# Nanobody mutations against a putative acetyltransferase from Bacillota

Target sequence: MPKELELEISKLYIRGIKAEDWAESKEFRCGNGSMDNFLYMEAYEEHIYRHASTTLVFYEEELAAYFTLHRAPLKFQLGENEDEKVTQDALALARLAVSRKYQGKGLGTHILKEIIIRNAYIHNEIHIITDALYEKWKWYNEIGFVPLIEDEIDEENPSEVVFMALELLDGKLIVEFIDPY

Starting nanobody (numbered sequentially, like the target): QVQLVETGGGLVQAGGSLRLSCAASGRTFSTYSIAWFRQAPGTEREFVALIFRLGGTNYADSVKGRFVISRDNDKNMAYLQMNSLKSEDTAIYYCGALKIVPLRPYNFRLNILYWGQGTQVTVSS

A model of the two together, with the target as the first chain:
């Protein structure tokens, strides 16, 4: 599933979304209407109010992909007693969308591995989480995300989404992505 | 099916240290979060420390800075390093294996599925 990048890395450029991106965002098509509409209708406002940070990825000055990240306070009850709670802070990958023109060229894998994961590690994140579509959970798993709720990947009764997490302090991950030598 | 066995308990003087171990049998130890609880005679069982499946930790206020929880998934082991022990740490210590159950987006319950038999820790003055 993970593909090697079939694009020239030197022609990729990334930055945060700006107000001026509205016109180009209107034309973005990834094959999922919800993802297209989010970029055009919501991403900038969510970004400036700090609800969710949207980053644009350009290839040869054309918008090729985007991704959206936010903080996710995870809350856990110990058993059935609602009085005892534990909170863990995590970085959520809310959206990762690749333009149809740039699909099938390894760009999504490159963004996740070399941009999202690498930057999360550099900024001292411990975990990245995502609600993966069922048809994509194995792709995330090959990169290093693990499903945390086993019932969601039951092939006889699959969930529409699979809650997955990547542990950034895993020694194998550090060698593979951060310090391969 | 998972069986849990605690070891490492015993008698120790105040200020001393002990390391408790929780050995698991079964194929899926790495799929559980692990927690330690303790119970003194005549009291309710109380939470001590938790290590999440993916490595995050949490501690009861009464043990923060003195106890360290860890795990080794390759050996199916979890550990509780107890330092600077006090007489109020005297109790039977239990390990438990916990599974995450979703309640709503970003809210979860940790269900205790399996308990160990317990190991006695006694801290003398």
């Amino acid at each position: 599933m993970p593909k090697e990048l079939e694009l020239e890395i030197s022609k990729l450029y990334i930055r945060g979304i700006k107000a001026e991106d509205w016109a180009e965002s209107k034309e973005f098509r990834c094959g999922n209407g919800s993802m297209d509409n989010f970029l055009y209708m919501e991403a900038y406002e969510e970004h400036i109010y700090r609800h969710a940070s949207t980053t644009l990825v350009f290839y040869e000055e054309e918008l090729a992909a985007y991704f959206t990240l936010h903080r996710a306070p995870l809350k856990f009850q110990l058993g059935e007693n609602e009085d005892e709670k534990v909170t863990q802070d995590a970085l959520a990958l809310a959206r990762l969308a690749v333009s149809r023109k740039y699909q099938g060229k390894g760009l999504g894998t490159h963004i996740l591995k070399e941009i999202i994961i690498r930057n999360a590690y550099i900024h001292n994140e411990i975990h990245i989480i995502t609600d993966a579509l069922y048809e994509k959970w194995k792709w995330y798993n090959e990169i290093g995300f693990v499903p945390l709720i086993e019932d969601e990947i039951d092939e006889e009764n699959p969930s529409e989404v699979v809650f997955m997490a990547l542990e950034l302090l895993d020694g194998k991950l550090i060698v593979e992505f951060i310090d391969p030598y | 099916q998972v069986q849990l066995v605690e070891t490492g308990g015993g008698l120790v003087q105040a200020g001393g240290s002990l390391r408790l171990s929780c050995a698991a049998s079964g194929r899926t130890f790495s799929t559980y979060s692990i927690a330690w609880f303790r119970q003194a005679p005549g009291t309710e069982r109380e939470f001590v420390a938790l290590i999440f499946r993916l490595g995050g930790t949490n501690y009861a206020d009464s043990v923060k800075g003195r106890f360290v929880i860890s795990r080794d998934n390759d050996k199916n082991m979890a550990y509780l390093q107890m330092n600077s022990l006090k007489s109020e740490d005297t109790a039977i210590y239990y390990c438990g294996a916990l599974k995450i159950v979703p309640l709503r987006p970003y809210n979860f319950r940790l269900n205790i599925l399996y308990w160990g038999q317990g190991t006695q820790v006694t801290v003398s003055s």

All structures and effects on binding described here were computed, not measured.

## Step 1: N58S

N58S was predicted to leave binding about the same as in the starting design, which served as the first reference. In CDR2 of the nanobody, N58 had rested against V86 on a target strand, whereas the shorter serine only grazed it. The nanobody's F108 also lost its contact with target L74. Neither loss seemed to matter much, and the reference kept its asparagine.

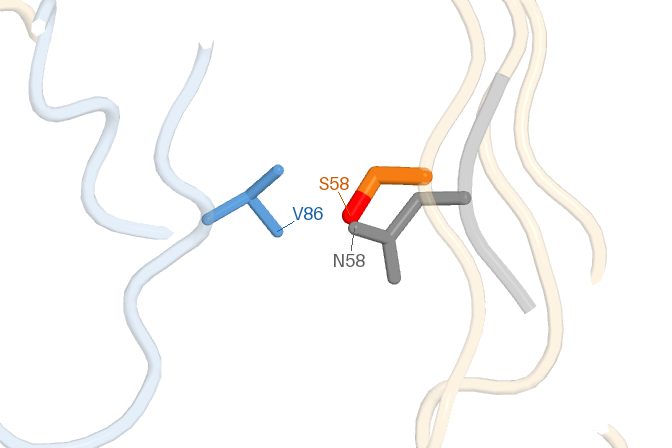
N58S beside target V86, with the old side chain in gray, the new one in orange and target residues in blue. Dashes in these pictures mark polar contacts in a single prediction; the description keeps to bonds found in a majority of the models.

## Step 2: Y106A

With Y106A, the modelled interaction was essentially unchanged, so the reference stayed as it was. This CDR3 tyrosine had lain against the target's H70, A72, L74 and I129, and its backbone had hydrogen-bonded to that of K75. Alanine made no lasting contact with the target, and the nanobody's F108 again left target L74. The contacts do not explain why so much could be lost at so little cost.

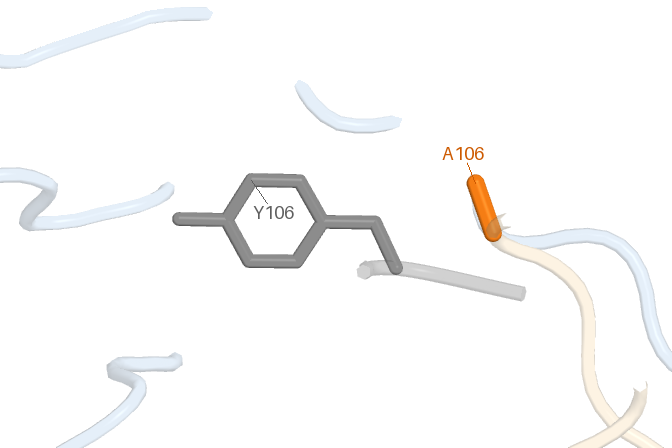
Y106A, with the old nanobody laid onto the new pose and no target residue near enough to draw.

## Step 3: L54R

L54R was predicted to diminish binding and was not kept. The CDR2 leucine had sat against target H127, L148 and A165, with a hydrogen bond from its backbone to H127. The variant could not be placed reliably on the target, so its contacts are unknown. A long, positively charged side chain may have been hard to accommodate there.

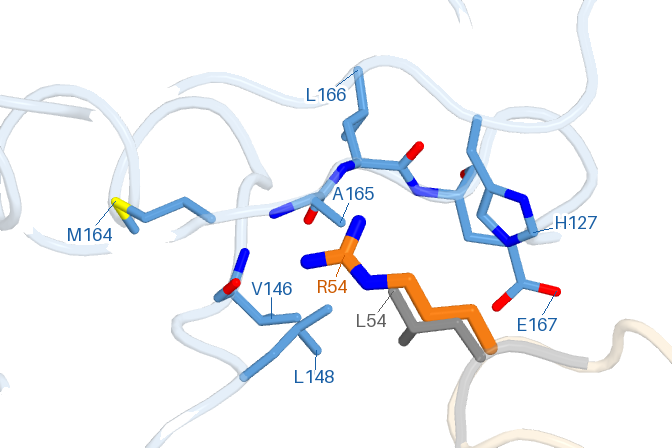
L54R laid onto the reference pose, near target H127, L148, A165 and E167.

## Step 4: F108M

The F108M variant was predicted to bind far worse, and the reference stood. F108, in CDR3, had nestled among the target's hydrophobic L74, F76, I149 and F163 while its backbone paired with K75 and Q77. No dependable binding mode emerged for methionine. It is also hydrophobic, but its flexible chain probably could not stand in for a flat, rigid ring.

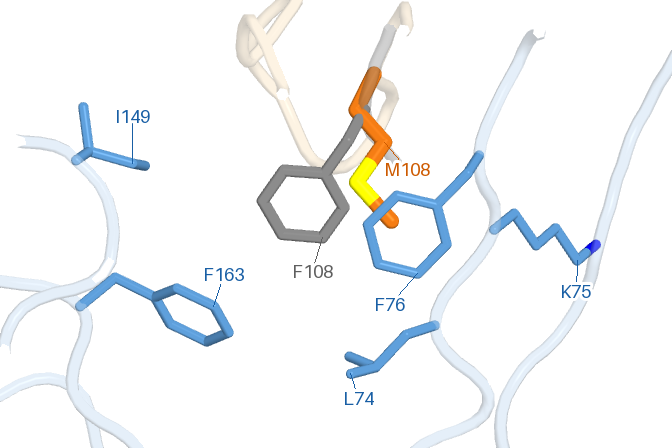
F108M laid onto the reference pose, among target L74, F76, I149 and F163.

## Step 5: L54T

L54T weakened the modelled interaction and was dropped. The variant's position on the target was uncertain, leaving nothing to compare with leucine's contacts at target H127, L148 and A165. Threonine is shorter and branches right beside the backbone, so it may have given up that packing without reaching any other partner.

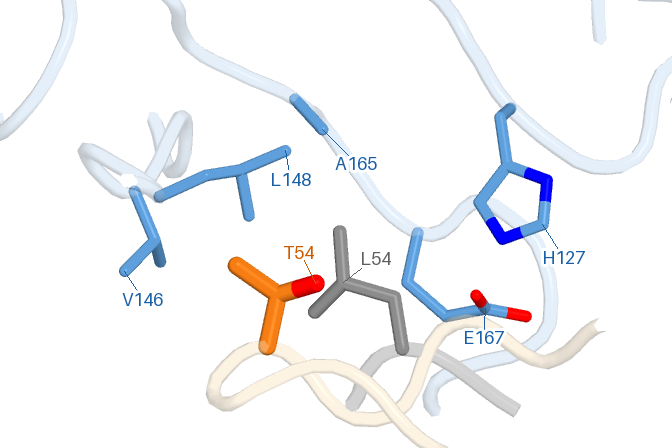
L54T with target H127, V146, L148 and A165.

## Step 6: Y106F

Y106F made no appreciable difference to predicted binding, and the reference retained tyrosine. Phenylalanine preserved the contacts with target H70, A72, L74 and I129 and the backbone bond to K75, and it also touched F163. The hydroxyl group therefore appeared dispensable in this background, consistent with the earlier tolerance of alanine.

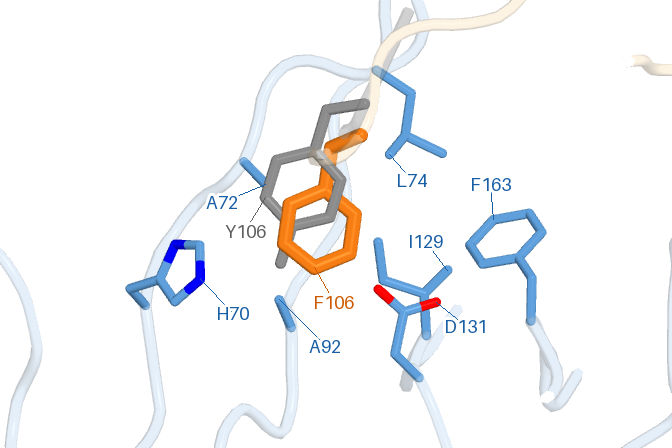
Y106F with target H70, A72, L74, I129 and F163.

## Step 7: F108K

Predicted binding fell sharply with F108K, which was discarded. The modelling found no convincing arrangement for the variant. Lysine removed the ring and would have brought a charge among target L74, F76, I149 and F163. Burying a charge is generally costly, but neutral methionine had also fared badly, so the loss of the ring may have been reason enough.

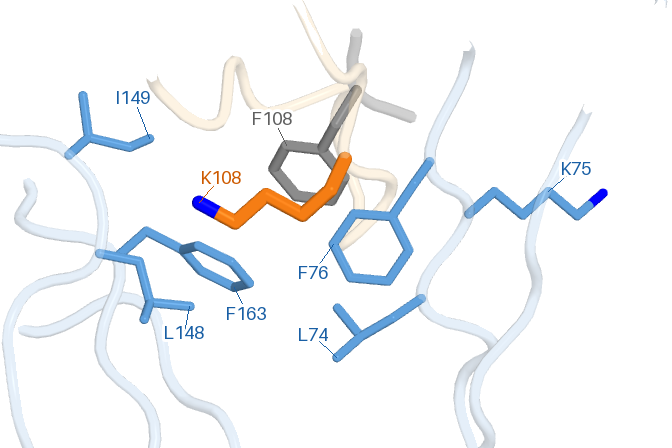
F108K with target L74, F76, I149 and F163.

## Step 8: N58Q

N58Q was predicted to bind worse than the reference and went no further. Glutamine carries the same amide as asparagine on a chain one carbon longer. The complex was too uncertain to show whether it still met target V86. Since serine had been tolerated, this position may accept a shorter side chain more readily than a longer one.

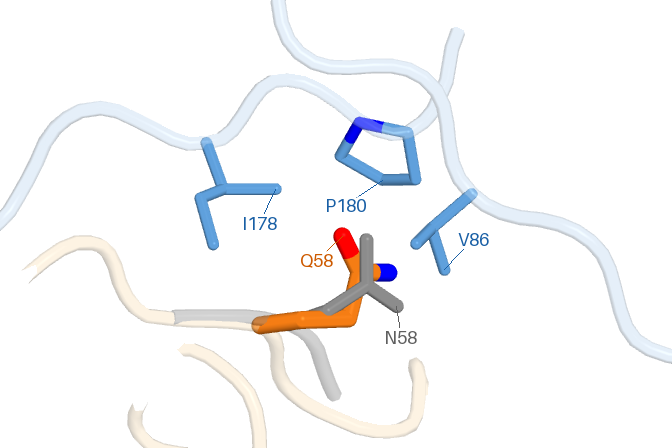
N58Q with target V86, I178 and P180.

## Step 9: F52W

The modelled interaction got weaker with F52W, so phenylalanine remained. In CDR2, F52 had leaned on target F76 and Q88, both in strands. The tryptophan variant had no well-defined placement. Although it kept an aromatic surface, its larger double ring may not have suited the space beside those residues.

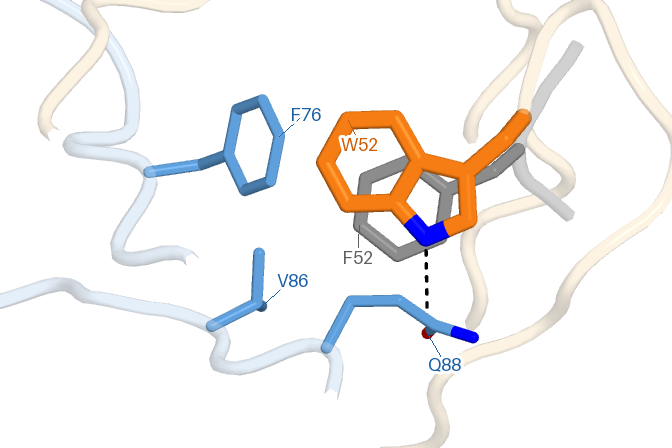
F52W with target F76, V86 and Q88.

## Step 10: L110I

L110I was predicted to diminish binding and was set aside. L110, in CDR3, had packed against target F76 and L78, and its backbone had hydrogen-bonded to those of Q77 and G79. No trustworthy contacts could be read for the variant. Isoleucine matches leucine in size and hydrophobicity but branches nearer the backbone, which suggests that shape mattered here.

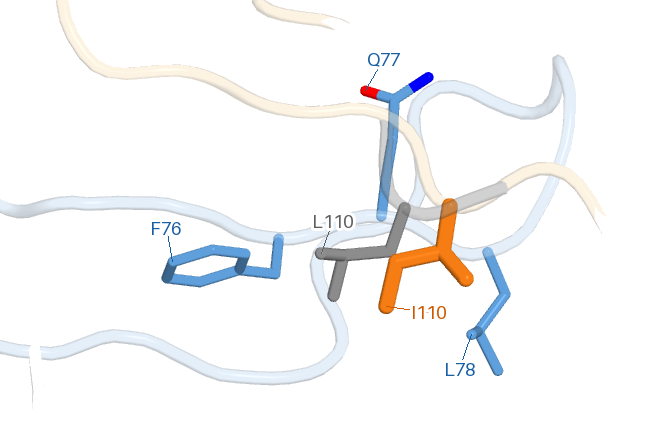
L110I with target F76, Q77 and L78.

## Step 11: I100T

The I100T variant was predicted to bind about as well as the reference, which it did not replace. The CDR3 isoleucine had touched target F76, while threonine only brushed F76, L148 and I149. A smaller, more polar residue was thus tolerated, suggesting that this contact contributed little.

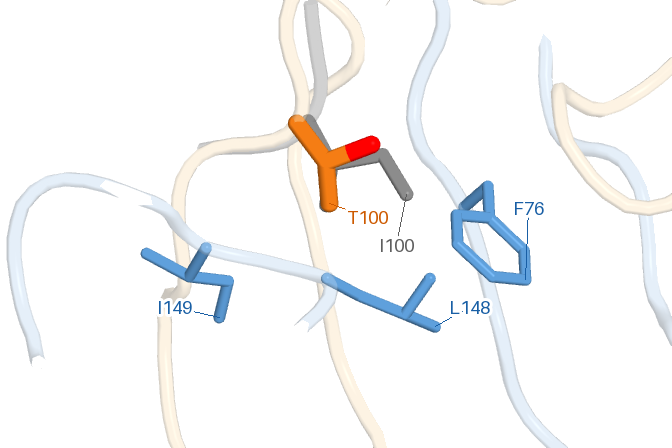
I100T with target F76, L148 and I149.

## Step 12: L110Q

L110Q made the modelled interaction much weaker and was not adopted. The variant lacked a reliable pose. Glutamine would have set a polar amide where leucine had met the nonpolar F76 and L78 of the target. The penalty exceeded that for isoleucine, as might be expected if both shape and hydrophobicity counted at this position.

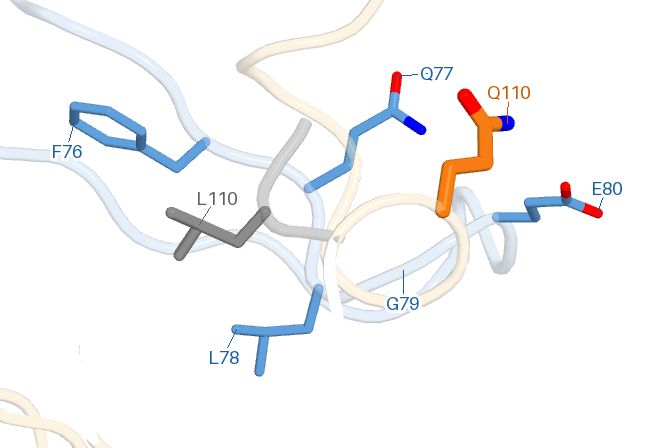
L110Q laid onto the reference pose, beside target F76, Q77, L78 and G79.

## Step 13: F52N

F52N was predicted to bind worse, leaving the reference unchanged. Again, the complex could not be modelled with confidence. A small, polar asparagine would be unlikely to cover target F76 and Q88 as the phenyl ring had. With tryptophan also unfavorable, the site seemed to prefer a side chain of about phenylalanine's size and character.

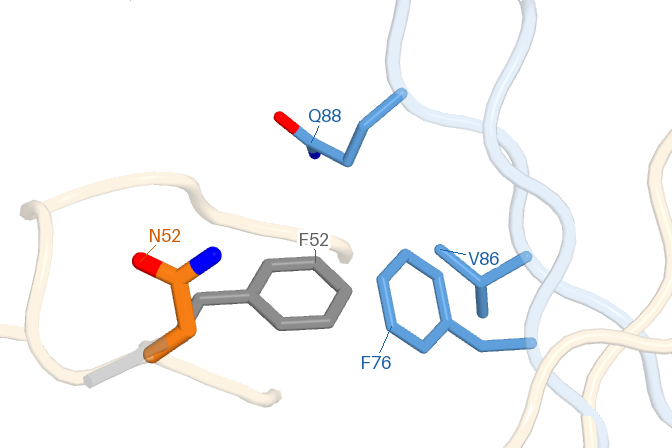
F52N laid onto the reference pose, near target F76, V86 and Q88.

## Step 14: R109K

R109K was predicted to boost binding, and this variant became the new reference. The CDR3 arginine had touched G79, in a target loop, and hydrogen-bonded to its backbone. Lysine stayed against G79 but exchanged that bond for a salt bridge with the neighboring E80. Both side chains are positively charged, so the gain plausibly came from placing the charge where it could pair with the target's acid.

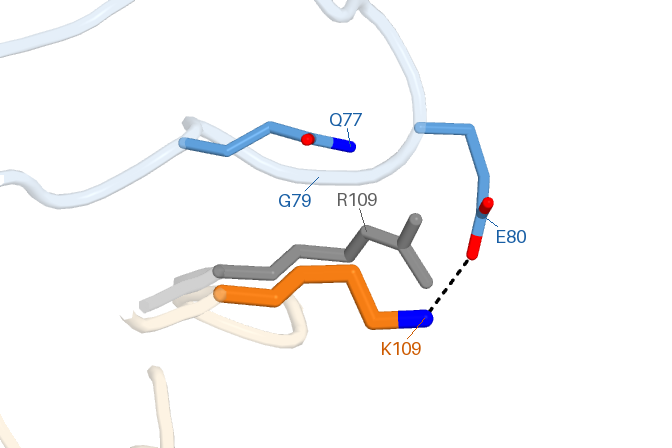
R109K with target Q77, G79 and E80.

## Step 15: F108L

On the R109K reference, F108L was predicted to bind far worse and was not retained. F108 had been packing against target F76, I149 and F163, with its backbone bonded to K75 and Q77. The leucine variant yielded no credible pose. After methionine and lysine, this strengthened the inference that the site needed the broad face of a ring and that hydrophobicity alone was insufficient.

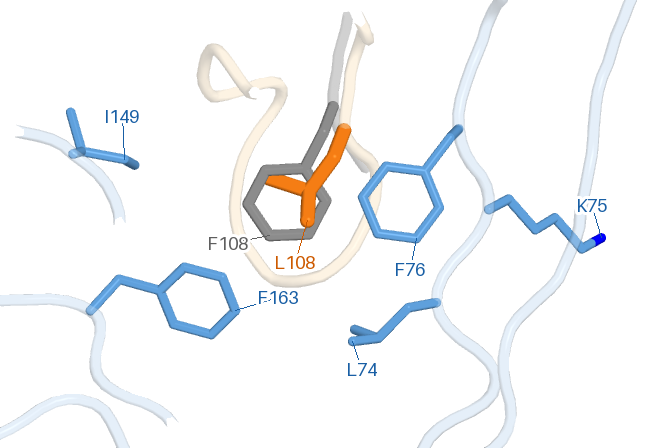
F108L with target L74, F76, I149 and F163.

## Step 16: N107Y

The modelled interaction got stronger with N107Y, making R109K/N107Y the reference. In CDR3, asparagine had hardly reached target K75. Tyrosine lay against K75, Q77 and K85 and formed a hydrogen bond to Q77. A ring can rest on the aliphatic stems of lysine and glutamine while its hydroxyl remains among polar groups, which may explain the fit.

The nanobody's L103 and K109 also came into contact with target Q77. Meanwhile, its T57 lost a backbone hydrogen bond to target Q88, and its I100 moved away from target I149.

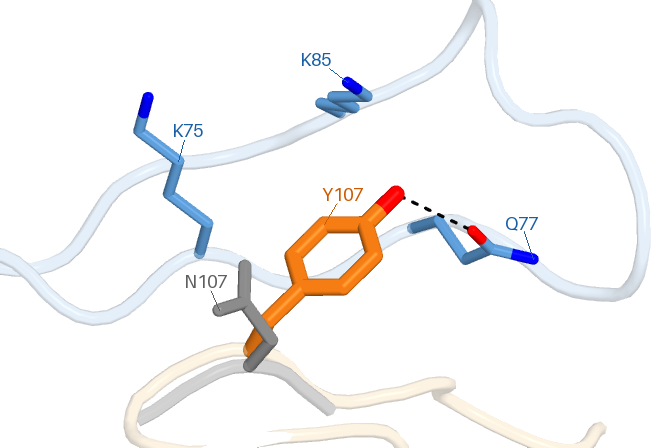
N107Y with target K75, Q77 and K85.

## Step 17: L54N

Adding L54N was predicted to improve binding, and the reference became R109K/N107Y/L54N. Leucine had been packed against target H127, V146, L148 and A165. The nanobody shifted on the target, and asparagine instead met I126 and L169 and hydrogen-bonded to H127.

Other contacts changed too. The nanobody's R53 traded its hydrogen bond to the backbone of target P147 for a salt bridge with E167. In CDR3, P102 moved from target I149 to L148, P105 gained a contact with I149, and Y106 left target H70.

The benefit may have come from this whole rearrangement as much as from the small amide itself. Arginine and threonine had been unfavorable here, though in the starting background, so polarity alone was an unlikely explanation.

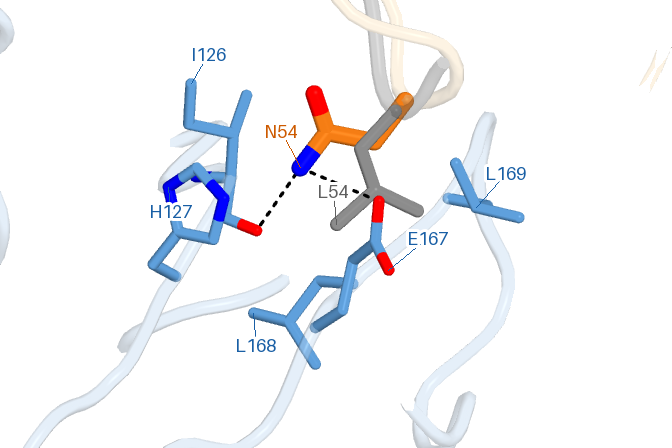
L54N, with the old nanobody laid onto the new pose, beside target I126, H127, E167 and L169.

## Step 18: P105N

P105N was predicted to diminish binding greatly and was not carried forward. The CDR3 proline had rested on target I149 and F163, whereas asparagine made only glancing contact with I149. The pose moved, the nanobody's N54 switched its hydrogen bond from target H127 to Q88, and its P102 lost target L148. Proline offers a nonpolar surface and restricts the backbone, and losing either property could have unsettled the loop.

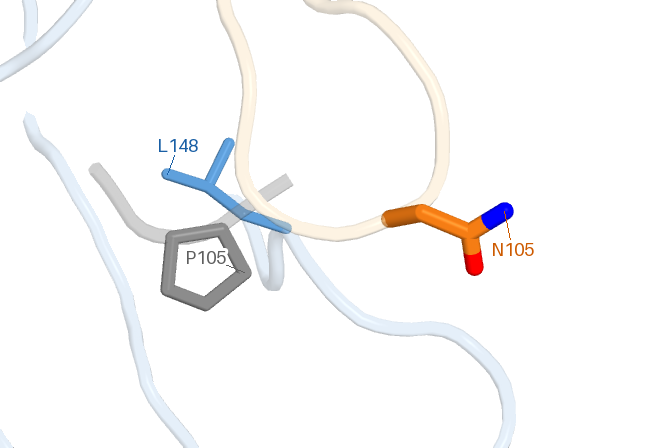
P105N, with the old nanobody laid onto the new pose, near target L148.

## The resulting design

The best design carried L54N/N107Y/R109K. It was predicted to bind far better than the starting nanobody, although its modelled interface was only moderately confident.

Final sequence: QVQLVETGGGLVQAGGSLRLSCAASGRTFSTYSIAWFRQAPGTEREFVALIFRNGGTNYADSVKGRFVISRDNDKNMAYLQMNSLKSEDTAIYYCGALKIVPLRPYYFKLNILYWGQGTQVTVSS

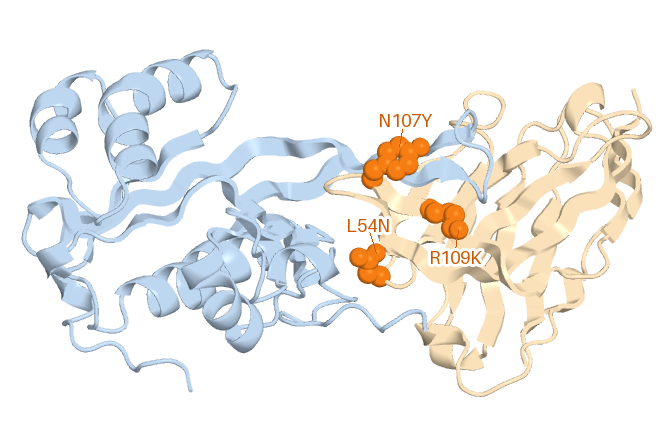
The final complex, with the target in pale blue, the nanobody in pale orange and the mutated side chains as orange spheres.

## What the predictions favor for this target

The predictions favored a CDR3 whose backbone paired with target K75, Q77 and G79, with closely fitting hydrophobic side chains around target F76. Nanobody position 108 was especially demanding: phenylalanine, lying against target L74, F76, L148 and F163 in the final model, was strongly preferred to methionine, leucine or lysine. Leucine was preferred at 110, beside target F76 and L78, and proline at 105, on target I149 and F163. In CDR2, phenylalanine at 52 suited target F76 and Q88.

The predicted gains came around this core. They favored tyrosine at nanobody position 107 against target K75, Q77 and K85, and lysine at 109 paired with target E80. At 54 they favored asparagine bonded to target H127, in a pose that also brought the nanobody's R53 to target E167.

In the starting background, the nanobody tolerated serine at 58, threonine at 100, and alanine or phenylalanine at 106. The predictions argued against removing the ring at 108, placing polar amides at 52, 105 or 110, and using arginine or threonine at 54. They also disfavored F52W, N58Q and L110I, a reminder that similar chemistry with a different size or shape may not suit the same site.